A histidine in one of the target's loops meets the binder in two ways, touching the ring of one phenylalanine and hydrogen-bonding to the backbone of the next. The target is an HD domain-containing protein from Pseudomonadota, possibly a single domain of it, and the binder is a helical minibinder of 91 residues.

Target sequence: MTPRSIQEIRDPGLEAQVEPLYGAGLPYHNFQHAIDTINAAEHITRRCMEEGIRVDHEVVYYALLFHDAGFRENHAALGFATKEAYSADLAALQLGARDVLRRTIDKVVAAILSTHKEASFVTVEQKTVRAADLSGLAADYDTFVKNSADLKTEHEMFNSTILTWREWVNHTSGTIRFYLSQEIRLTSYFVNAMGESAFHQAVRMNLERLVAEA

Starting binder: MTPEEAFEALEEIKEKAKKAVKAGDVKGVEDLQQELDDLEHEIVDLLESEEDLDQYSSIMSLLIGFEISRLAAAAAASSSSGSSSDDDFFY

A model of the two together, with the target as the first chain:
Amino acid sequence: MTPRSIQEIRDPGLEAQVEPLYGAGLPYHNFQHAIDTINAAEHITRRCMEEGIRVDHEVVYYALLFHDAGFRENHAALGFATKEAYSADLAALQLGARDVLRRTIDKVVAAILSTHKEASFVTVEQKTVRAADLSGLAADYDTFVKNSADLKTEHEMFNSTILTWREWVNHTSGTIRFYLSQEIRLTSYFVNAMGESAFHQAVRMNLERLVAEA
Amino acid sequence: MTPEEAFEALEEIKEKAKKAVKAGDVKGVEDLQQELDDLEHEIVDLLESEEDLDQYSSIMSLLIGFEISRLAAAAAASSSSGSSSDDDFFY
């Protein structure tokens, strides 16, 4: 049984239904981010197949498509403990209405929950989703900085505050160092000659430059 | 592993999950999530019929996956004290 690629699984009709949940309002956690993470997961799962690491591509696709869908609304007022929990509920509702298998939906919910900053990510699907979600930290520097600036705007909106660029860099560097402390890789393909993950090396270089330029 | 052994292993995971959830054993829940994933991949390799896969995997995944995921999410939210994870945006 040869798994379909994520590109073969993509469902434009579902994507058209999901896009409005993201709306036009969030600078970073928007629908294009979800699509970018899906494109990153295509690369990750292709490498997994080459190394014989079995990944449920349908779970990964659905999880990434929905993973930030609940970020625009006030999740606490809706009775959810986290933005990720509300996003997972939106996924369960819409996938259930499309007759996706209940077992698949359960795995999607777990993978979305694993995108929470403090969450554990233990299954292959959870690890894939987490790696794809954070892949933008390893982008080229200009893209990394633009993404960081967009996230700064979200932080300021949510906290009703204004930060200087230096204040933001000090704040966000702590978050990035936290992610660098985690094992965010699945395959040997992403390991450099020194045994360090290519992801971690790229993120560390971006962070060092960000700090030096602030 | 035979199909019968696979079904028995799923029932054992279900019982362990009930105990871990009742005990609030966050590490136990995480270990069982990994156990279930490993077993699922092994079962898929053993089972040739889609009906067998759907029937028991759906039952076990629904009961175990929901409880494990909810407990793991609750534990993650608690460890943040609800300030940095629930009230802010991260990459």
């Amino acid at each position: 049984m040869t798994p379909r690629s994520i590109q073969e699984i993509r469902d434009p009709g579902l994507e058209a239904q999901v896009e409005p949940l993201y709306g036009a309002g969030l600078p970073y956690h928007n629908f294009q981010h979800a699509i970018d993470t899906i494109n990153a997961a295509e690369h990750i799962t292709r490498r997994c197949m080459e190394e014989g690491i079995r990944v449920d591509h349908e779970v990964v696709y659905y999880a990434l498509l929905f993973h930030d869908a609940g970020f625009r609304e006030n999740h606490a007022a809706l009775g959810f403990a986290t933005k990720e929990a509300y996003s997972a509920d939106l996924a369960a509702l819409q996938l259930g209405a499309r007759d996706v298998l209940r077992r698949t939906i359960d795995k999607v919910v777990a993978a979305i929950l694993s995108t929470h900053k403090e969450a554990s990510f233990v299954t292959v699907e959870q690890k894939t989703v987490r790696a794809a979600d954070l892949s933008g930290l390893a982008a080229d520097y200009d893209t990394f900085v633009k993404n960081s600036a967009d996230l700064k705007t979200e932080h300021e909106m949510f906290n009703s505050t204004i930060l200087t660029w230096r204040e933001w860099v000090n704040h966000t560097s702590g978050t990035i160092r936290f992610y660098l402390s985690q094992e965010i890789r699945l395959t040997s393909y992403f390991v450099n000659a020194m045994g360090e993950s290519a992801f971690h090396q790229a993120v560390r270089m971006n962070l060092e430059r960000l700090v030096a330029e602030a | 592993m035979t199909p019968e052994e696979a079904f028995e292993a799923l029932e054992e995971i279900k019982e362990k999950a009930k105990k871990a959830v009742k005990a609030g054993d966050v590490k136990g829940v995480e270990d069982l999530q990994q156990e279930l994933d490993d077993l699922e991949h092994e079962i898929v390799d053993l089972l040739e019929s889609e009906e067998d896969l759907d029937q028991y995997s759906s039952i076990m995944s629904l009961l175990i996956g929901f409880e494990i995921s909810r407990l793991a999410a609750a534990a993650a939210a608690s460890s943040s004290s609800g300030s940095s994870s629930d009230d802010d945006f991260f990459y």

All structures and outcomes here come from prediction, and none has been measured.

That histidine is the target's His29, and the phenylalanines are Phe89 and Phe90 in the binder's tail. Each trial alters the best design so far, called the parent, and is compared with it.

## Trial 1: D54S, D87I, D88S

Together, D54S, D87I and D88S are predicted to be deleterious. Binder Asp54, in helix 3, has no steady contact, and Asp87 only grazes the target. Asp88, however, hydrogen-bonds to target His155 and Asn159, and through its backbone to Lys83. A shorter serine may not reach the first two, though the changes cannot be separated. The variant has no reliable pose, and the parent stays.

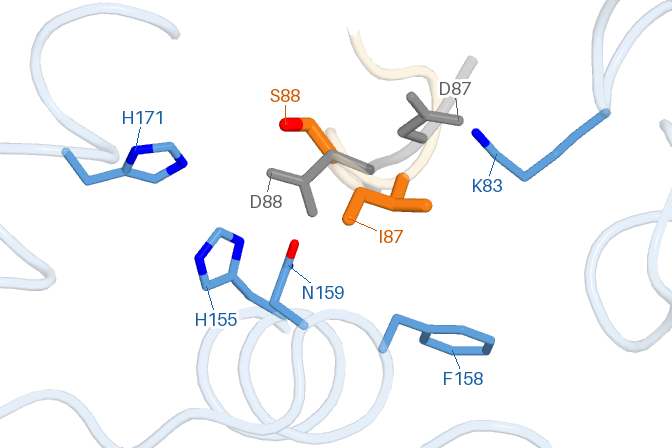
D87I and D88S near target Lys83, His155, Phe158 and Asn159, with old side chains gray, new ones orange and target residues blue. Each close-up shows one of several predicted models, with close polar atoms joined by dashes; only those that persist from model to model count as bonds in the text.

## Trial 2: H41D

H41D is predicted to be neutral and is not kept. Binder His41, in helix 2, has no steady partner, so there may be little to lose. The aspartate variant cannot be placed confidently on the target.

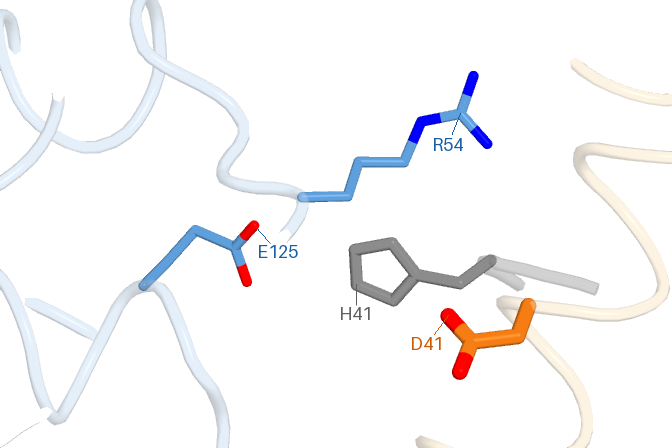
H41D laid onto the parent's pose, with target Arg54 and Glu125.

## Trial 3: E30L, S61G, D88S

The prediction for E30L, S61G and D88S is deleterious. Binder Glu30, in helix 2, makes no steady contact, while Ser61 brushes target Asp106. Glycine could loosen helix 3, and Asp88 again gives up its carboxylate. Either might explain the uncertain pose, and the set is dropped.

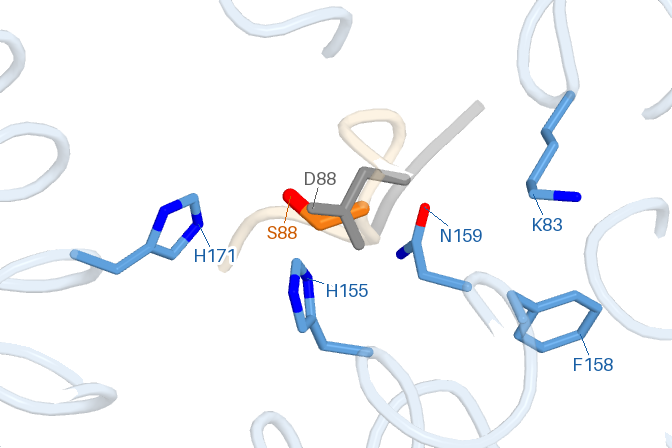
D88S with target Lys83, His155, Phe158 and Asn159.

## Trial 4: L62Y, F90K, Y91L

Combining L62Y, F90K and Y91L is predicted to be deleterious. Binder Leu62, in helix 3, has no lasting contact, but Phe90 rests against target Lys117. Tyr91 nestles among target Leu137, Leu151, Ile176 and Tyr179 and hydrogen-bonds to Ser148 and Thr172. Leucine lacks tyrosine's ring and hydroxyl, and Lys90 would bring a positive charge toward Lys117, so both are plausible culprits. No dependable pose emerges, and the parent stands.

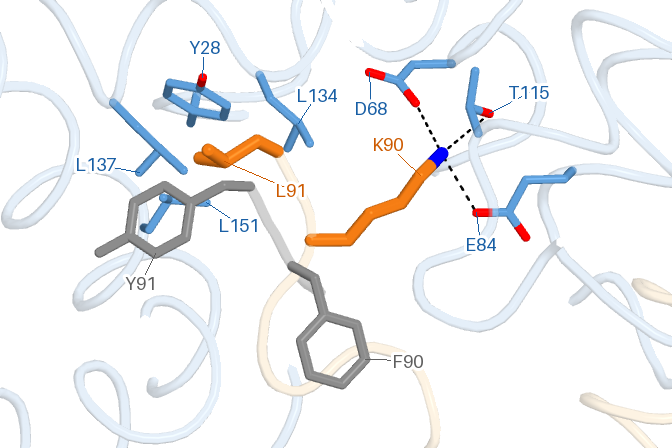
F90K and Y91L with target Tyr28, Glu84, Leu134, Leu137 and Leu151.

## Trial 5: L62F, F66Y, F90W

L62F, F66Y and F90W give a variant predicted to be deleterious. Neither Leu62 nor Phe66, both in binder helix 3, steadily touches the target. Tryptophan keeps position 90 aromatic but may be too bulky beside target Lys117, or the other changes may disturb the binder's own packing. The pose is unresolved, and none is retained.

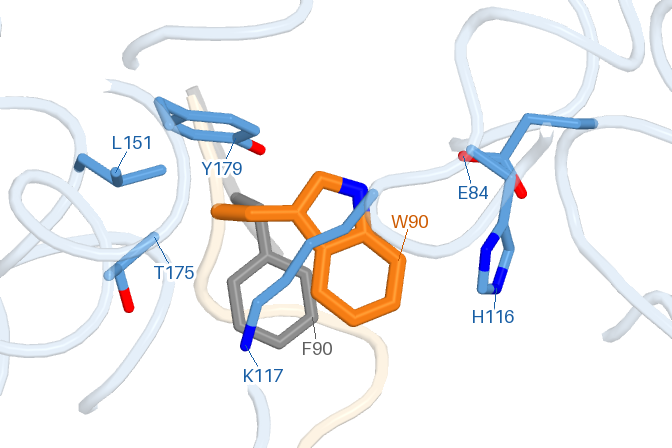
F90W with target His116, Lys117, Thr175 and Tyr179.

## Trial 6: E30D

Shortening a side chain with E30D is predicted to be neutral. The pose shifts, but binder position 30 keeps its charge and has no steady contact before or after. The parent is unchanged.

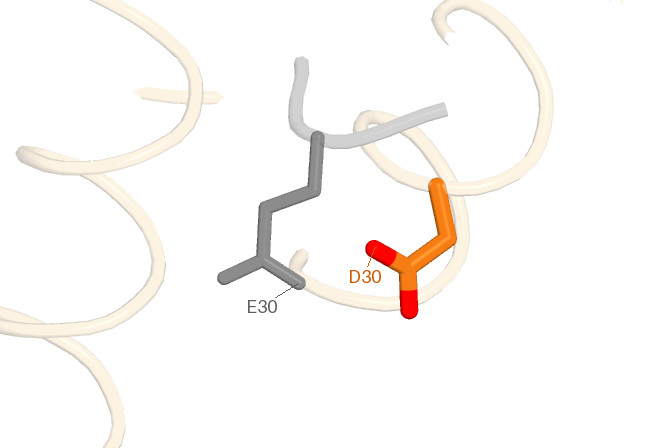
E30D with the old binder laid onto the new pose and no target residue close enough to draw.

## Trial 7: S57N

S57N is predicted to be strongly beneficial and is carried forward. In binder helix 3, Ser57 lies against target Arg103, whereas Asn57 lies against Arg102. Helix 2 also engages: binder Glu30 and Gln33 meet target Val122, and His41 gains a backbone hydrogen bond with Arg54. The benefit may therefore come from reseating the helices more than from the longer amide side chain's own contact.

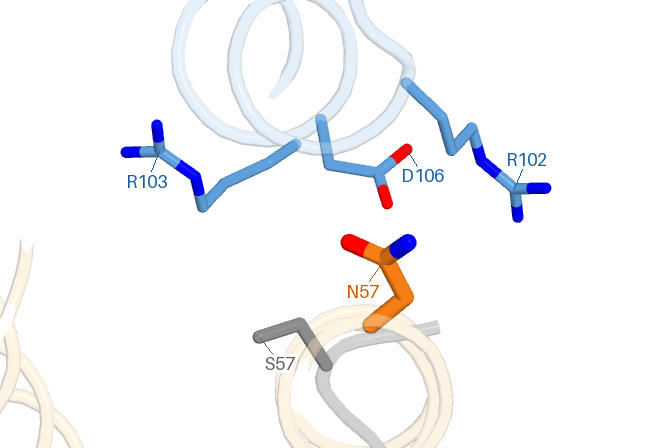
S57N with the old binder laid onto the new pose, beside target Arg102, Arg103 and Asp106.

## Trial 8: H41N, V44E, A75E

As a group, H41N, V44E and A75E are predicted to be beneficial, and all enter the parent. Binder His41 had hydrogen-bonded to target Arg54 and Glu125, and loop residue Val44 had skimmed Arg54 and Arg103. Neither replacement holds a steady contact.

In helix 3, Ala75 only grazed target Ala81, but the longer Glu75 reaches Thr82 and hydrogen-bonds to His116, despite the like charge of nearby Glu84. Binder Leu47 also settles against target Arg103. These gains may outweigh the losses, though no single change can be credited.

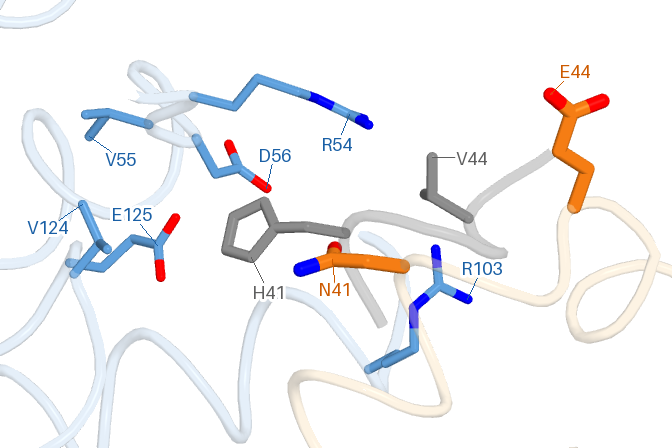
H41N and V44E with target Arg54, Arg103 and Glu125.

## Trial 9: V21S

A strongly deleterious effect is predicted for V21S, which is discarded. Binder position 21, in helix 1, has no steady target contact with either side chain, yet Glu30 loses its hold on target Ser120 and Val122. Perhaps the hydrophobic valine supports the helical packing that positions Glu30.

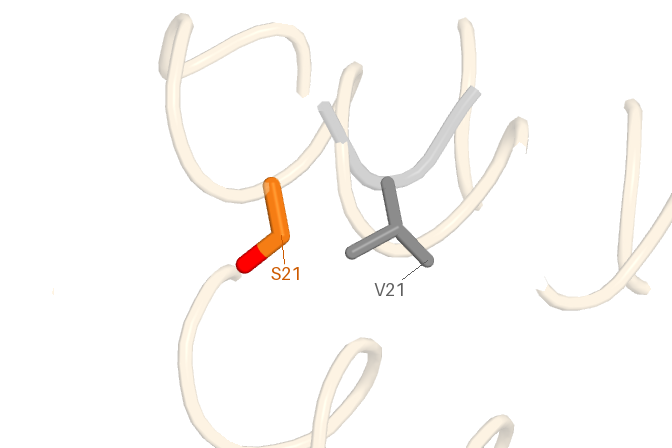
V21S with the old binder laid onto the new pose and no target residue within drawing range.

## Trial 10: E67L

E67L is predicted to be strongly deleterious. Binder Glu67, in helix 3, leans on target Leu113 and hydrogen-bonds to the backbone of Ser120. Leucine could supply nonpolar contact but cannot make that side-chain bond, which may be why the variant finds no convincing pose. Glu67 stays.

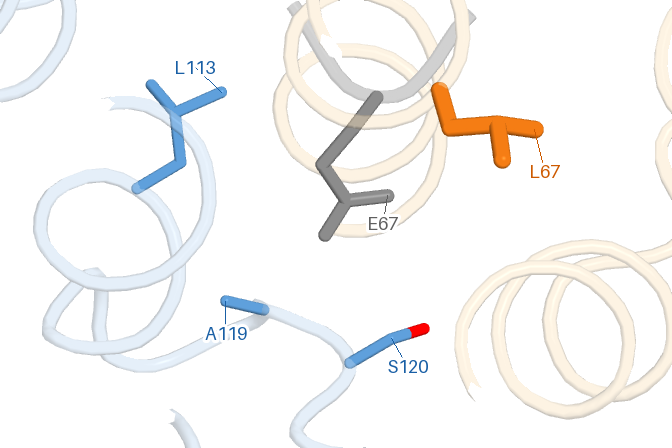
E67L laid onto the parent's pose, with target Leu113, Ala119 and Ser120.

## Trial 11: E30Y, Q33E, S85T

With E30Y, Q33E and S85T, the predicted effect is strongly deleterious. Binder Glu30 and Gln33 both touch target Val122 and hydrogen-bond to Ser120 and Gln126, respectively. Tail residue Ser85 only skims target His155 and Asn159. Tyrosine may crowd the loop, and Glu33 lacks glutamine's hydrogen-bond donor, but neither is tested alone. The pose becomes uncertain, and the set is rejected.

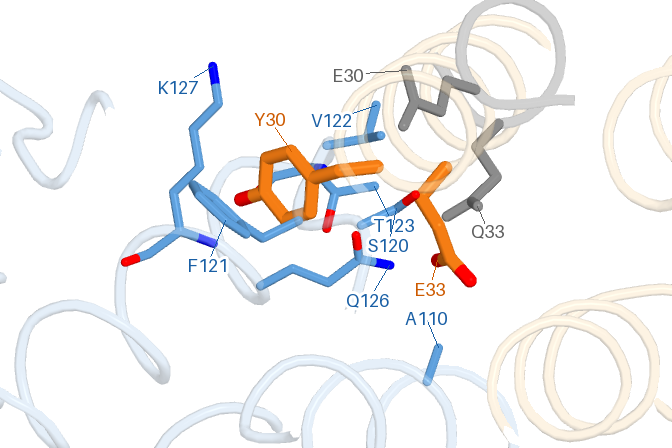
E30Y and Q33E laid onto the parent's pose, with target Ser120, Val122 and Gln126.

## Trial 12: E30D, L53R, A74P

E30D, L53R and A74P are together predicted to be strongly deleterious and are not adopted. Binder Asp30 still bonds to target Ser120 and touches Val122. In helix 3, Arg53 loses leucine's faint contact with target Arg103, and Pro74 loses alanine's contact with Glu118.

Along that helix, binder Ile64 leaves target Val109, and Glu67 and Arg70 lose their bonds to the backbone of Ser120 and Glu118. Binder Asp87 gains contacts with target His75, Thr82 and Lys83, apparently without compensating. Helix-breaking proline is the likeliest cause, although it is not isolated.

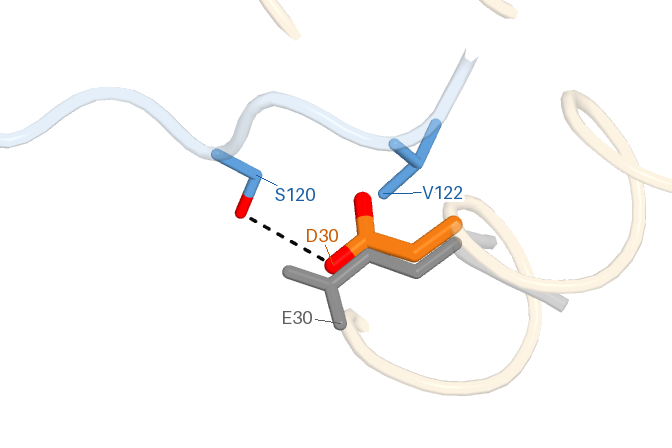
E30D with target Ser120 and Val122.

## Trial 13: S49E

For S49E, the prediction is strongly deleterious, so serine remains. This binder loop position has no steady target contact before or after, yet the binder adopts a different pose. The contacts do not explain the result.

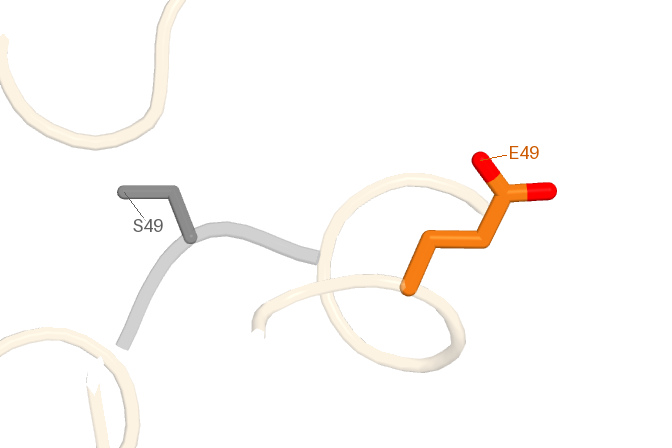
S49E with the old binder laid onto the new pose and no target residue near enough to show.

## Trial 14: Q34Y, D37N, M60K

The combination of Q34Y, D37N and M60K is predicted to be deleterious. In binder helix 2, Tyr34 turns a glancing contact with target Val122 into packing and a hydrogen bond to its backbone. Asn37 removes a like charge near target Glu125 but loses contact with Thr123. In helix 3, Lys60 touches target Asp106, as methionine did.

Binder Asn57 regains target Arg102, while Tyr91 loses its backbone bond with Tyr179. Local gains may thus come at the tail's expense, and the parent is kept.

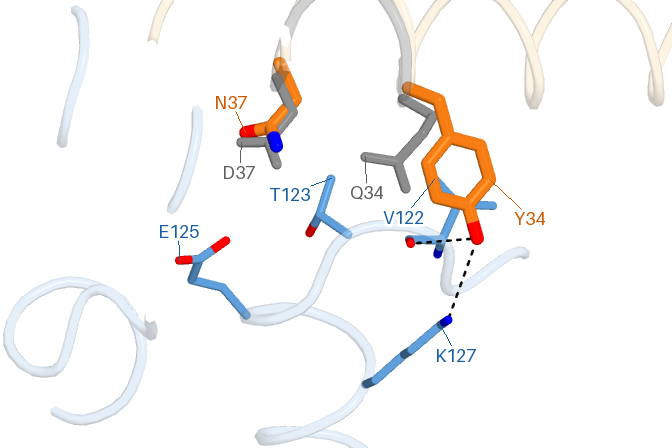
Q34Y and D37N with target Val122, Thr123 and Glu125.

## Trial 15: E40S

E40S is predicted to be strongly deleterious and is set aside. Binder Glu40, in helix 2, forms salt bridges with target Arg103 and Lys107. Short, uncharged serine makes no steady contact, suggesting that this basic patch needs an acidic partner with enough reach.

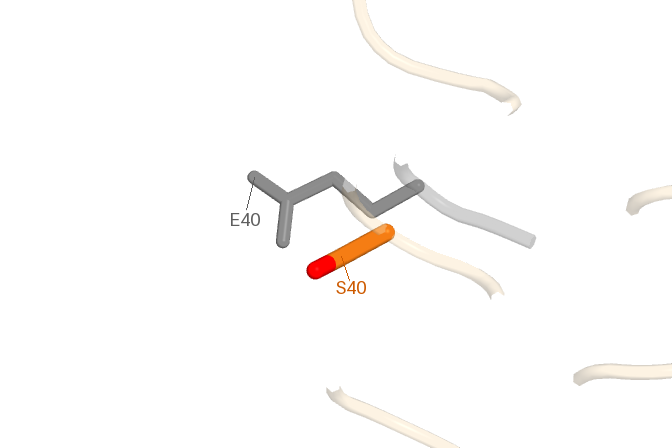
E40S with the old binder laid onto the new pose and no target residue close enough to appear.

## What the target wants

The best design carries S57N, H41N, V44E and A75E. It is predicted to bind far better than the start, with a confidently modelled interface.

Final binder: MTPEEAFEALEEIKEKAKKAVKAGDVKGVEDLQQELDDLENEIEDLLESEEDLDQYNSIMSLLIGFEISRLAAAEAASSSSGSSSDDDFFY

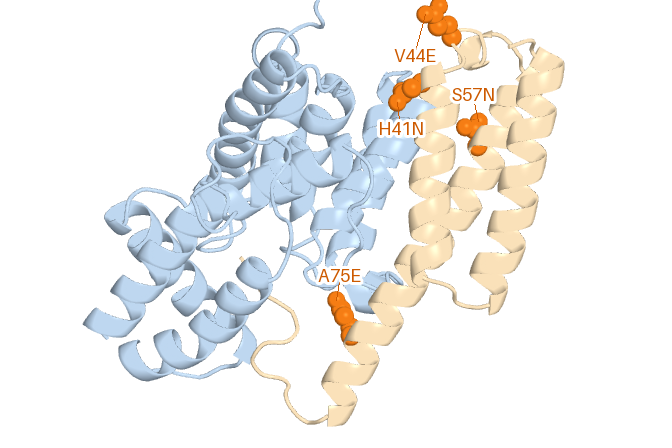
The final complex, with the target pale blue, the binder pale orange and side chains that differ from the start as orange spheres.

The predictions favor an aromatic tail, with binder Phe89 against target Leu26, His29, Phe71 and Phe158, and Phe90 beside Lys117. Tyr91 suits a hydrophobic pocket that offers hydrogen bonds from target Ser148 and Thr172. This preference rests on contacts and combined changes only.

On the helices, single changes support binder Glu40 facing target Arg103 and Lys107, and Glu67 bonding to the backbone of Ser120. Polar binder residues Glu30, Gln33, Arg70 and Glu75 add hydrogen bonds along the target's His116 to Gln126 stretch, while nonpolar Ile64 and Ile68 cover target Val109 and Leu113.

The predictions also favor keeping binder Asn57, Val21 and Ser49, although none steadily touches the target in the final model. They argue against stripping the acids from positions 40 and 67 and, more tentatively, against replacing the tail's aromatics or putting proline in helix 3.